# An antibody interface on an archaeal MIP18 family-like domain

The target was a MIP18 family-like domain-containing protein from Thermococci, possibly a single domain of it. The site comprised one face of a helix, a neighbouring strand and the segment that follows the strand.

Target sequence: MKVYMPDREWPEHYRAVLEELAKITDPITGGDILDSGVVAGLEVTEDTLKVWLNFESHAEYNITGESAIAYSKIIGDIMERFALVKFENVYVYDLKNNPVGVFENRGRYRAEDLEGD

Starting antibody Fv: VH: QVQLVESGGGVVRPGRSLRLSCAASGFTFSDYWMNWVRQAPGKGLEWVAYITSSLRYTYYRDSVKGRFTISRDDSKNTLYLQMNSLRTEDTAVYYCARRPPPWLVLFYGEGGLNVWGLGTTVTVSS VL: DIVMTQSPLSLSVTPGEPASISCRSSQSLARFTGEDSLDWYLQKPGHSPQLLIYLASNRASGVPDRFSGSGSGTEYTLKISRVEAEDVGVYYCMQFDGKLYTFGQGTKLEIK

Folding the sequences together gives this model.
């Protein structure tokens, strides 16, 4: 895992992923998931994306169950944005390294062959 | 009680348009991917389109691409299918169906098109 | 597109006897984390389809344990250990390939 920090210098292929992640809104804070602290880190290879999420960044909102809905939405946004578009494999983890989102294409479809309207 | 109810079917001439609606109740509509599946008289099931839950990406079978538009209004718990330039081969019962978003561990334990409506009939004839 | 081919297209079964329905895909449906994106549906006469099996082998809620799914890669089987009168209808397999869904042509099950 490469730890996300706002001022870190990133290789170009990481910056491309981070630009897409910055388009994902945190439904609890209303800001993007990079600014809200939900993205703890990532790993990017040619065919694989791994993202680690800090669900504890919303500890003050867990009382109402609202955090569980927000986590599902954020994970879904990541999976939909990357799994059908750019990467053969996409994994999303919590900070305990438990998988919370898993997509593995096994090369049956290339990313450029998948489009949404 | 989880429920889907389609409406908006009818009899129309080729080249005309119809808009189908699917009203959802008993579940959090915005969490689910939504599908249209059709069945011509005496024929098998045919997937038509789906729309994703998070980013609302849309996918269509080739024979309807460019003519049909799937959409959703999560504030009204309603799925839509706008059908333009209708052809006789579009004659079918149209079902809406939900599925859990794939790839999310929180939805393990459910899968597939797990709730279906009763269908609405579209007849395209001259 | 992936083509799904079912066999047989119809069968007649004596109540209490087993039944088996095959579904073949034109390409592998295998996934890295184990379970294949293959579902089975039953459409009883005059009814909407209902889900029986998802991800090749998982029974949907409320589906009796006499229904089971198996297979991997390109070959999948739905088995009914003891057919009952309420099992009549048309059985469909369906695949999801990450973009599109495809149904098989259906297998009609009748009681002798």
């Amino acid at each position: 895992m490469k730890v996300y920090m706002p001022d870190r210098e990133w290789p170009e292929h990481y910056r491309a992923v981070l630009e897409e992640l910055a388009k994902i809104t945190d439904p609890i804070t209303g800001g993007d998931i990079l600014d809200s602290g939900v993205v703890a880190g990532l790993e990017v290879t040619e065919d694989t994306l791994k993202v680690w999420l800090n669900f504890e960044s919303h500890a003050e909102y867990n009382i109402t169950g609202e955090s569980a809905i927000a986590y599902s939405k954020i994970i879904g946004d990541i999976m939909e944005r990357f799994a059908l578009v750019k990467f053969e494999n996409v994994y999303v983890y919590d900070l305990k390294n438990n998988p919370v989102g898993v997509f593995e294409n096994r090369g049956r479809y290339r990313a450029e062959d998948l489009e949404g309207d | 009680q989880v429920q889907l109810v389609e409406s908006g079917g009818g009899v129309v001439r080729p080249g005309r348009s119809l808009r189908l609606s699917c009203a959802a109740s008993g579940f959090t509509f915005s969490d689910y991917w939504m599908n249209w599946v059709r069945q011509a008289p005496g024929k098998g099931l045919e997937w038509v389109a789906y729309i994703t839950s998070s980013l609302r990406y849309t996918y269509y079978r080739d024979s309807v691409k460019g003519r049909f538009t799937i959409s959703r209004d999560d504030s009204k718990n309603t799925l839509y299918l706008q059908m333009n330039s209708l052809r006789t081969e579009d004659t079918a019962v149209y079902y809406c169906a939900r599925r859990p978003p794939p790839w999310l561990v929180l939805f393990y334990g459910e899968g597939g098109l797990n709730v279906w409506g009763l269908g609405t009939t579209v007849t395209v004839s001259s | 597109d992936i083509v799904m081919t079912q066999s047989p297209l119809s069968l007649s079964v004596t109540p209490g006897e087993p039944a088996s329905i095959s579904c073949r895909s034109s390409q592998s449906l295998a996934r890295f984390t184990g379970e294949d994106s293959l579902d089975w549906y039953l459409q009883k006469p005059g009814h909407s389809p209902q889900l029986l099996i998802y991800l090749a082998s998982n029974r949907a809620s409320g589906v009796p344990d006499r229904f089971s799914g198996s297979g991997s890669g390109t070959e999948y089987t739905l088995k009914i250990s003891r057919v009952e009168a309420e099992d009549v209808g048309v059985y469909y397999c369906m695949q999801f390939d990450g973009k599109l869904y495809t149904f098989g042509q259906g297998t009609k099950l009748e009681i002798k």

Nothing was measured: all structures and effects described here were computed by structure prediction. Binder residues are prefixed HC (heavy chain) or LC (light chain), and unprefixed residues belong to the target. Numbering runs sequentially along each chain and follows no antibody scheme.

In the starting model, HC Trp33, HC Thr52 and the backbones of HC Ser54 and HC Leu55 hydrogen-bonded to Glu80 on the target helix. HC Trp103 lay against Met79, Ala83, Leu84 and Phe103, while the light chain's CDR-L1 loop reached Glu104 and Arg108.

## The helix face and the adjoining strand

The first mutant combined HC W33Y, HC S54R and LC F32M, and its predicted affinity was far lower than that of the starting design. HC Trp33 had hydrogen-bonded to Glu80 and HC Ser54 to Asp77, while LC Phe32 had rested on Glu104. Arginine might complement this acidic patch, yet be too long for a serine's place. The mutant could not be placed reliably on the target, so the cause remained open.

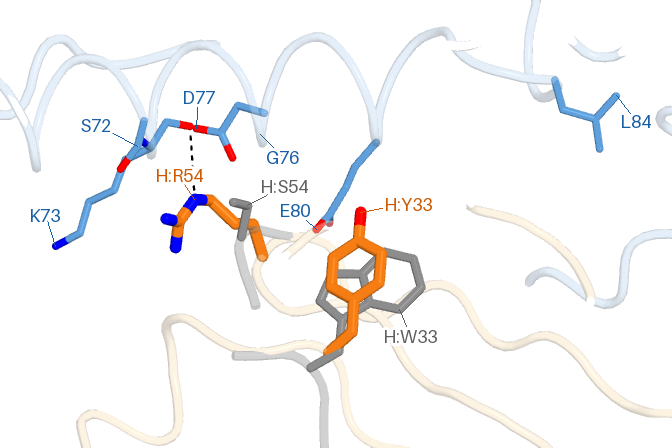
HC S54R and HC W33Y near target Asp77, Glu80 and Leu84, with old side chains gray, new ones orange and target residues blue. In every panel, a dashed line is a polar contact in that particular model; only those that persist from model to model count as bonds in the text.

Pairing LC T33F with LC G98A was predicted to be very harmful. The backbone of LC Thr33 had bonded to Glu104, and LC Gly98 had grazed Leu84 and Arg108. No dependable binding geometry emerged. Glycine permits backbone conformations that alanine disfavors, which may have mattered, but the changes were not separated.

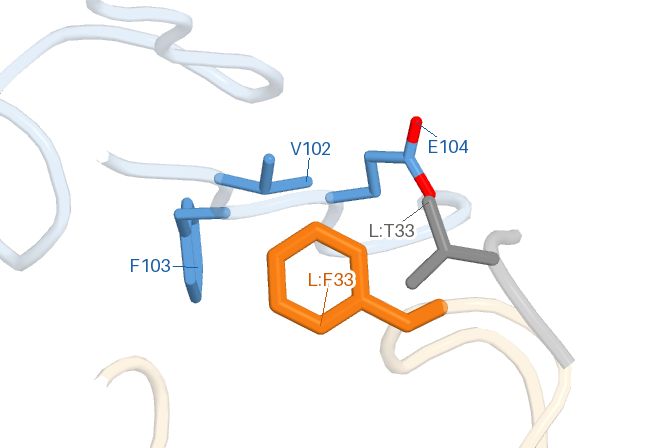
LC T33F laid onto the earlier design's pose, beside target Val102, Phe103 and Glu104.

With HC E110Y, LC A30P and LC T33F, predicted affinity was higher, and this mutant became the best design so far. LC Phe33 lay along Val100, Gly101 and Val102, a nonpolar stretch suited to an aromatic ring, in place of the earlier bond to Glu104. LC Pro30 met Phe103, whereas alanine had only brushed Arg106 and Arg108. HC position 110 made no lasting contact in either form.

The binder also shifted. HC Trp33 gained contact with Leu84, HC Tyr57 with Val85 and HC Phe107 with Ser72, while CDR-H3 lost its backbone bonds to the strand and its contact with Phe103. Since LC T33F had also appeared in the preceding mutant, the accompanying changes evidently mattered.

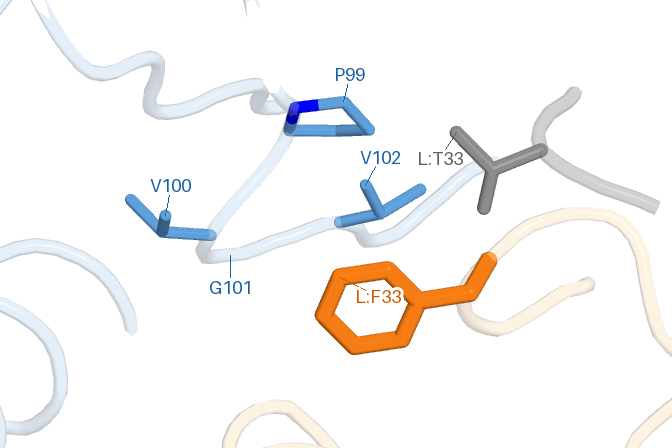
LC T33F beside target Pro99, Val100, Gly101 and Val102, with the old binder laid onto the new pose.

## The heavy-chain loops along the helix

The changes HC S53N, HC L55Y and LC F32R lowered predicted affinity sharply relative to the best design so far. HC Ser53 had hydrogen-bonded to Glu80, HC Leu55 had lain against Glu80 and Arg81, and LC Phe32 against Phe103. Crowding around the glutamate or loss of the aromatic pairing could have been responsible, although no reliable complex was obtained.

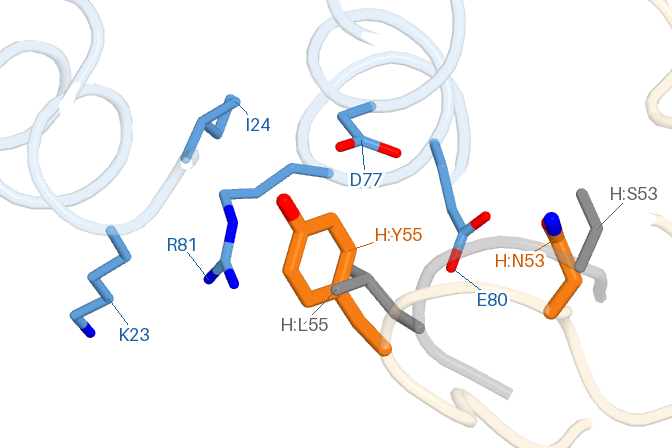
HC L55Y and HC S53N near target Asp77, Glu80 and Arg81.

A mutant carrying HC W103K, HC F107I and LC F33Y had far lower predicted affinity. HC Trp103 had covered Met79, Glu80, Ala83 and Leu84; HC Phe107 had touched Ser72, Ile75 and Val100; and LC Phe33 had lined the strand. The new contacts were uncertain, but a charge or hydroxyl on these largely nonpolar surfaces would plausibly be costly to bury.

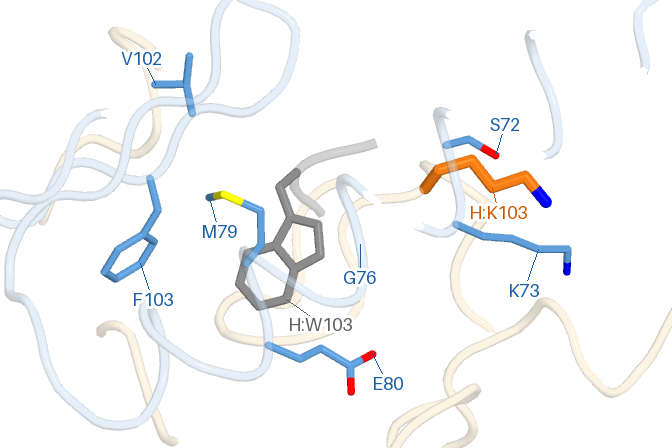
HC W103K laid onto the earlier design's pose, near target Met79, Glu80, Val102 and Phe103.

Together, HC Y57S, HC L106P and LC Y101F were predicted to be helpful, and all were carried forward. HC Ser57 gave up the tyrosine's contact with Val85 and only skimmed Glu80. HC Pro106 lost a marginal contact with Pro99, and LC position 101 had no consistent partner before or after. HC Ser53 also lost its bonds to Glu80. These contacts did not explain the gain, which may have reflected loop conformation.

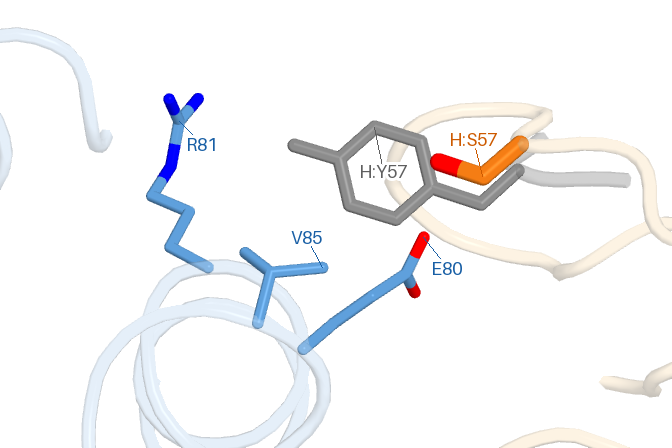
HC Y57S near target Glu80, Arg81 and Val85.

## CDR-L1 and CDR-H3 around the strand

Introducing HC F107I, LC F33L and LC G34Y gave lower predicted affinity than that of the new best design so far. HC Ile107 kept Ser72 but no longer reached Ile75 or Val100. LC Leu33 exchanged Gly101 for Pro99 and formed a backbone bond with Val102, while LC Tyr34 met Pro99 where glycine had grazed Glu104. The binder moved, gaining light-chain contacts at Glu104, Arg106 and Arg108 but losing heavy-chain contacts at Asp77 and Leu84. The gains apparently did not repay the losses on the helix.

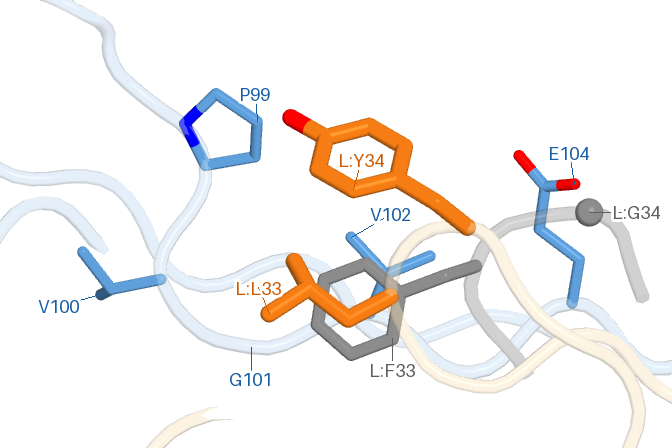
LC F33L and LC G34Y beside target Pro99, Val100, Val102 and Glu104.

Predicted affinity was far lower with LC P30W and LC G34K. LC Pro30 had nestled among Phe103, Asn105 and Arg108, and LC Gly34 had just reached Glu104. No trustworthy placement was found, possibly because tryptophan lacks proline's compact shape and backbone constraint.

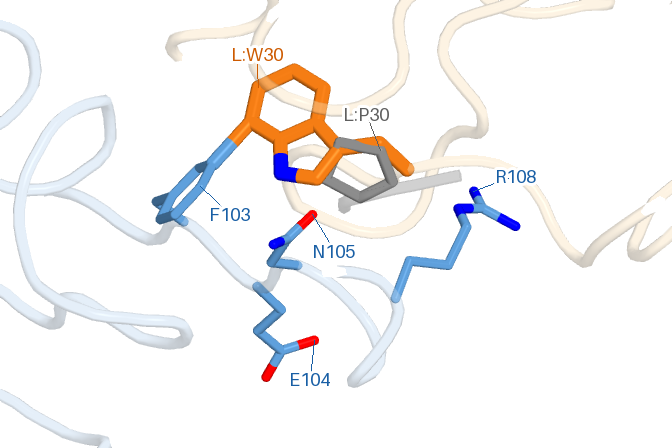
LC P30W among target Phe103, Glu104, Asn105 and Arg108.

The combination of LC L29N and LC P30Y was predicted to be strongly harmful. LC Leu29 had made only glancing contact with Arg108, though it may have supported its own loop. The complex was again unresolved, consistent with a preference for proline against Phe103, Asn105 and Arg108, without isolating that effect.

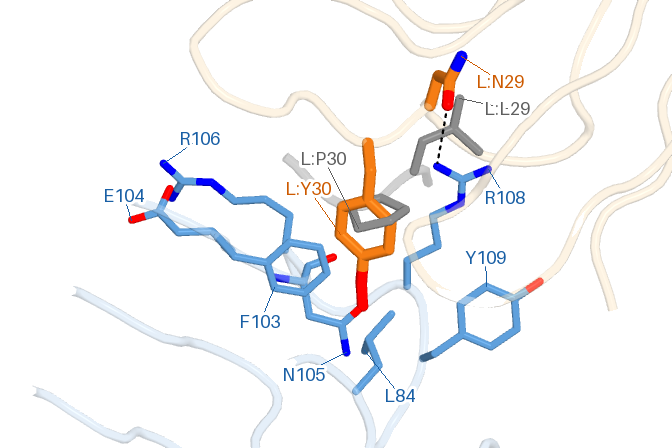
LC P30Y and LC L29N near target Phe103, Asn105, Arg108 and Tyr109.

For HC W103M with LC R31N, predicted affinity was much lower. Of the tryptophan's partners, methionine retained only Met79. LC Asn31 kept the backbone bond to Glu104, added a further hydrogen bond to it and touched Arg106. In the shifted complex, LC Asp36 formed a salt bridge with Arg106, but contacts with Asp77, Leu84 and Ala111 were lost. The added polar interactions seemed a poor substitute for a broad ring on the helix.

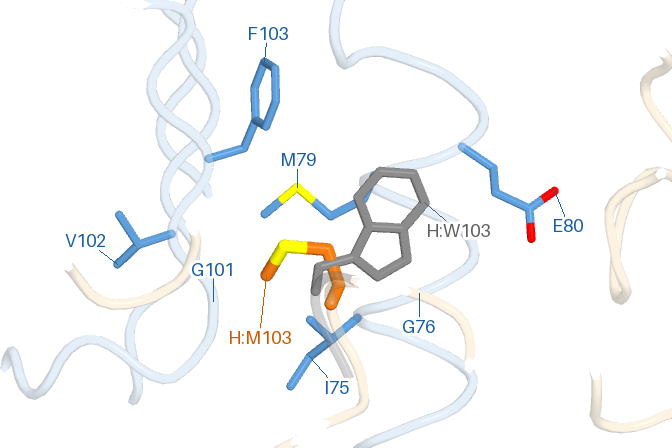
HC W103M near target Gly76, Met79, Glu80 and Phe103.

The mutant bearing HC S57N, HC F107Q and LC R31Y showed a large drop in predicted affinity. HC Asn57 remained peripheral to Glu80, and LC Tyr31 preserved the backbone bond while leaning on Glu104 and Arg106. HC Gln107, however, lost Ser72, Ile75 and Val100, suggesting that an amide suited this patch poorly. As the binder moved, it gained contacts at Arg106 and Tyr109 and shed others at Leu84 and Ala111.

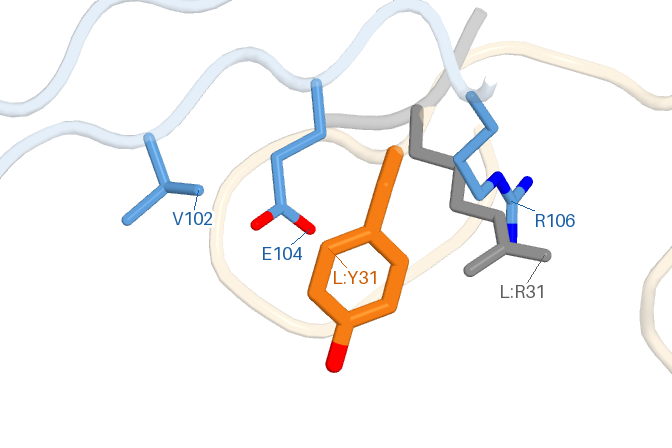
LC R31Y beside target Val102, Glu104 and Arg106.

## The surroundings of Glu80 and Glu104

Combining HC W33F with the reversions LC P30A and LC F101Y was predicted to be severely harmful. HC Trp33 had contacted Leu84, LC Pro30 had sat at the end of the strand, and LC Phe101 had no regular partner. The mutant could not be confidently positioned. Smaller side chains may have left gaps at either of the first two sites.

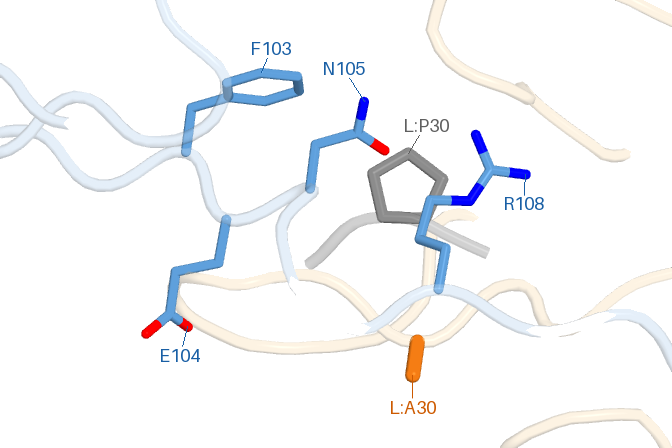
LC P30A laid onto the earlier design's pose, near target Phe103, Asn105 and Arg108.

The pair HC R56S and LC R31K gave higher predicted affinity, making this the best design so far. HC Ser56, like the arginine, only grazed Glu80, and LC Lys31 maintained the backbone bond to Glu104. The neighbouring HC Ser57 gained a hydrogen bond to Glu80. Removing a bulky side chain may have let CDR-H2 settle, although neither change was tested alone.

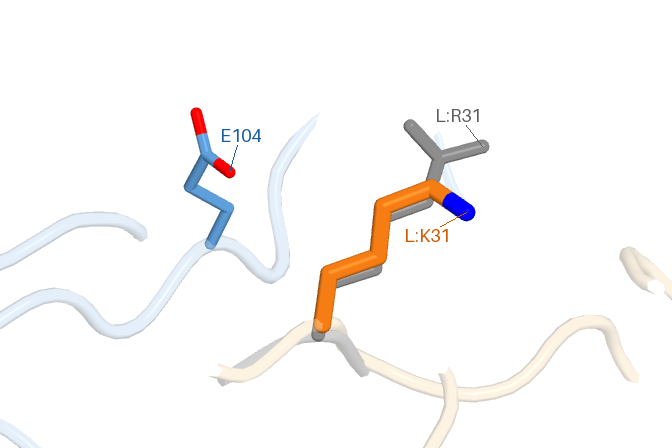
LC R31K beside target Glu104.

On that background, HC L55N with HC W103Y made predicted affinity far lower. HC Leu55 had lain against Glu80 and Arg81, and HC Trp103 against Met79, Glu80 and Ala83. No convincing complex was produced, but both changes reduced nonpolar surface, which may have left the helix less well covered.

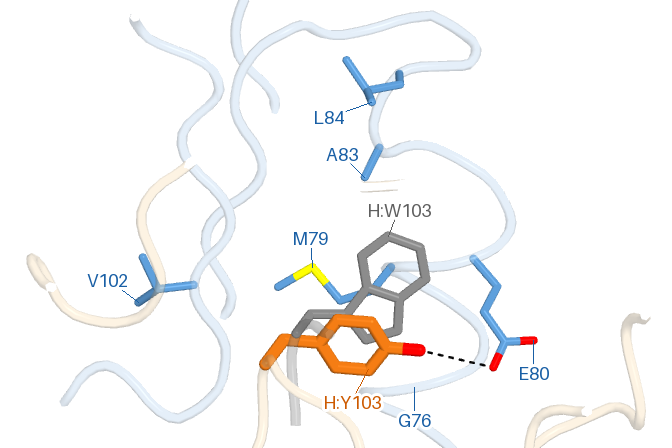
HC W103Y near target Met79, Glu80, Ala83 and Leu84.

## The interface as a whole

The best design overall carried HC R56S, Y57S, L106P and E110Y, with LC A30P, R31K, T33F and Y101F. Its predicted affinity was far higher than that of the starting design, and its interface was modelled with moderate confidence.

Final sequence: VH: QVQLVESGGGVVRPGRSLRLSCAASGFTFSDYWMNWVRQAPGKGLEWVAYITSSLSSTYYRDSVKGRFTISRDDSKNTLYLQMNSLRTEDTAVYYCARRPPPWLVPFYGYGGLNVWGLGTTVTVSS VL: DIVMTQSPLSLSVTPGEPASISCRSSQSLPKFFGEDSLDWYLQKPGHSPQLLIYLASNRASGVPDRFSGSGSGTEYTLKISRVEAEDVGVYYCMQFDGKLFTFGQGTKLEIK

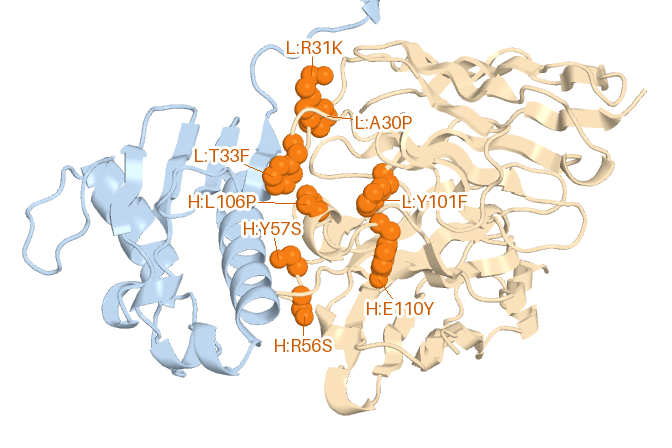
The final complex, with the target pale blue, the binder pale orange and side chains that differ from the start as orange spheres.

On the helix, the predictions favored small hydroxyl residues around Asp77 and Glu80 (HC Thr52, HC Ser54 and HC Ser57), nonpolar HC Leu55 beside them, and HC Asp31 forming a salt bridge with Lys73. They also favored broad hydrophobic cover from CDR-H3: HC Trp103 over Met79 and Ala83, HC Leu104 over Ile75 and Gly76, and HC Phe107 bridging the helix and Val100.

Along the strand, they favored compact LC Pro30 and aromatic LC Phe32 at Phe103, with LC Phe33 spanning Val100 to Val102. Backbone bonds from LC Lys31, LC Ser28 and LC Ser26 to Glu104, Tyr109 and Ala111 completed the interface.

The predictions argued against replacing HC Trp33, HC Leu55, HC Trp103, HC Phe107, LC Pro30 or either CDR-L1 phenylalanine, against enlarging the CDR-H2 serines, and against trading helix coverage for contacts near Arg106. Because every mutant combined several changes, these preferences for individual positions remained inferences.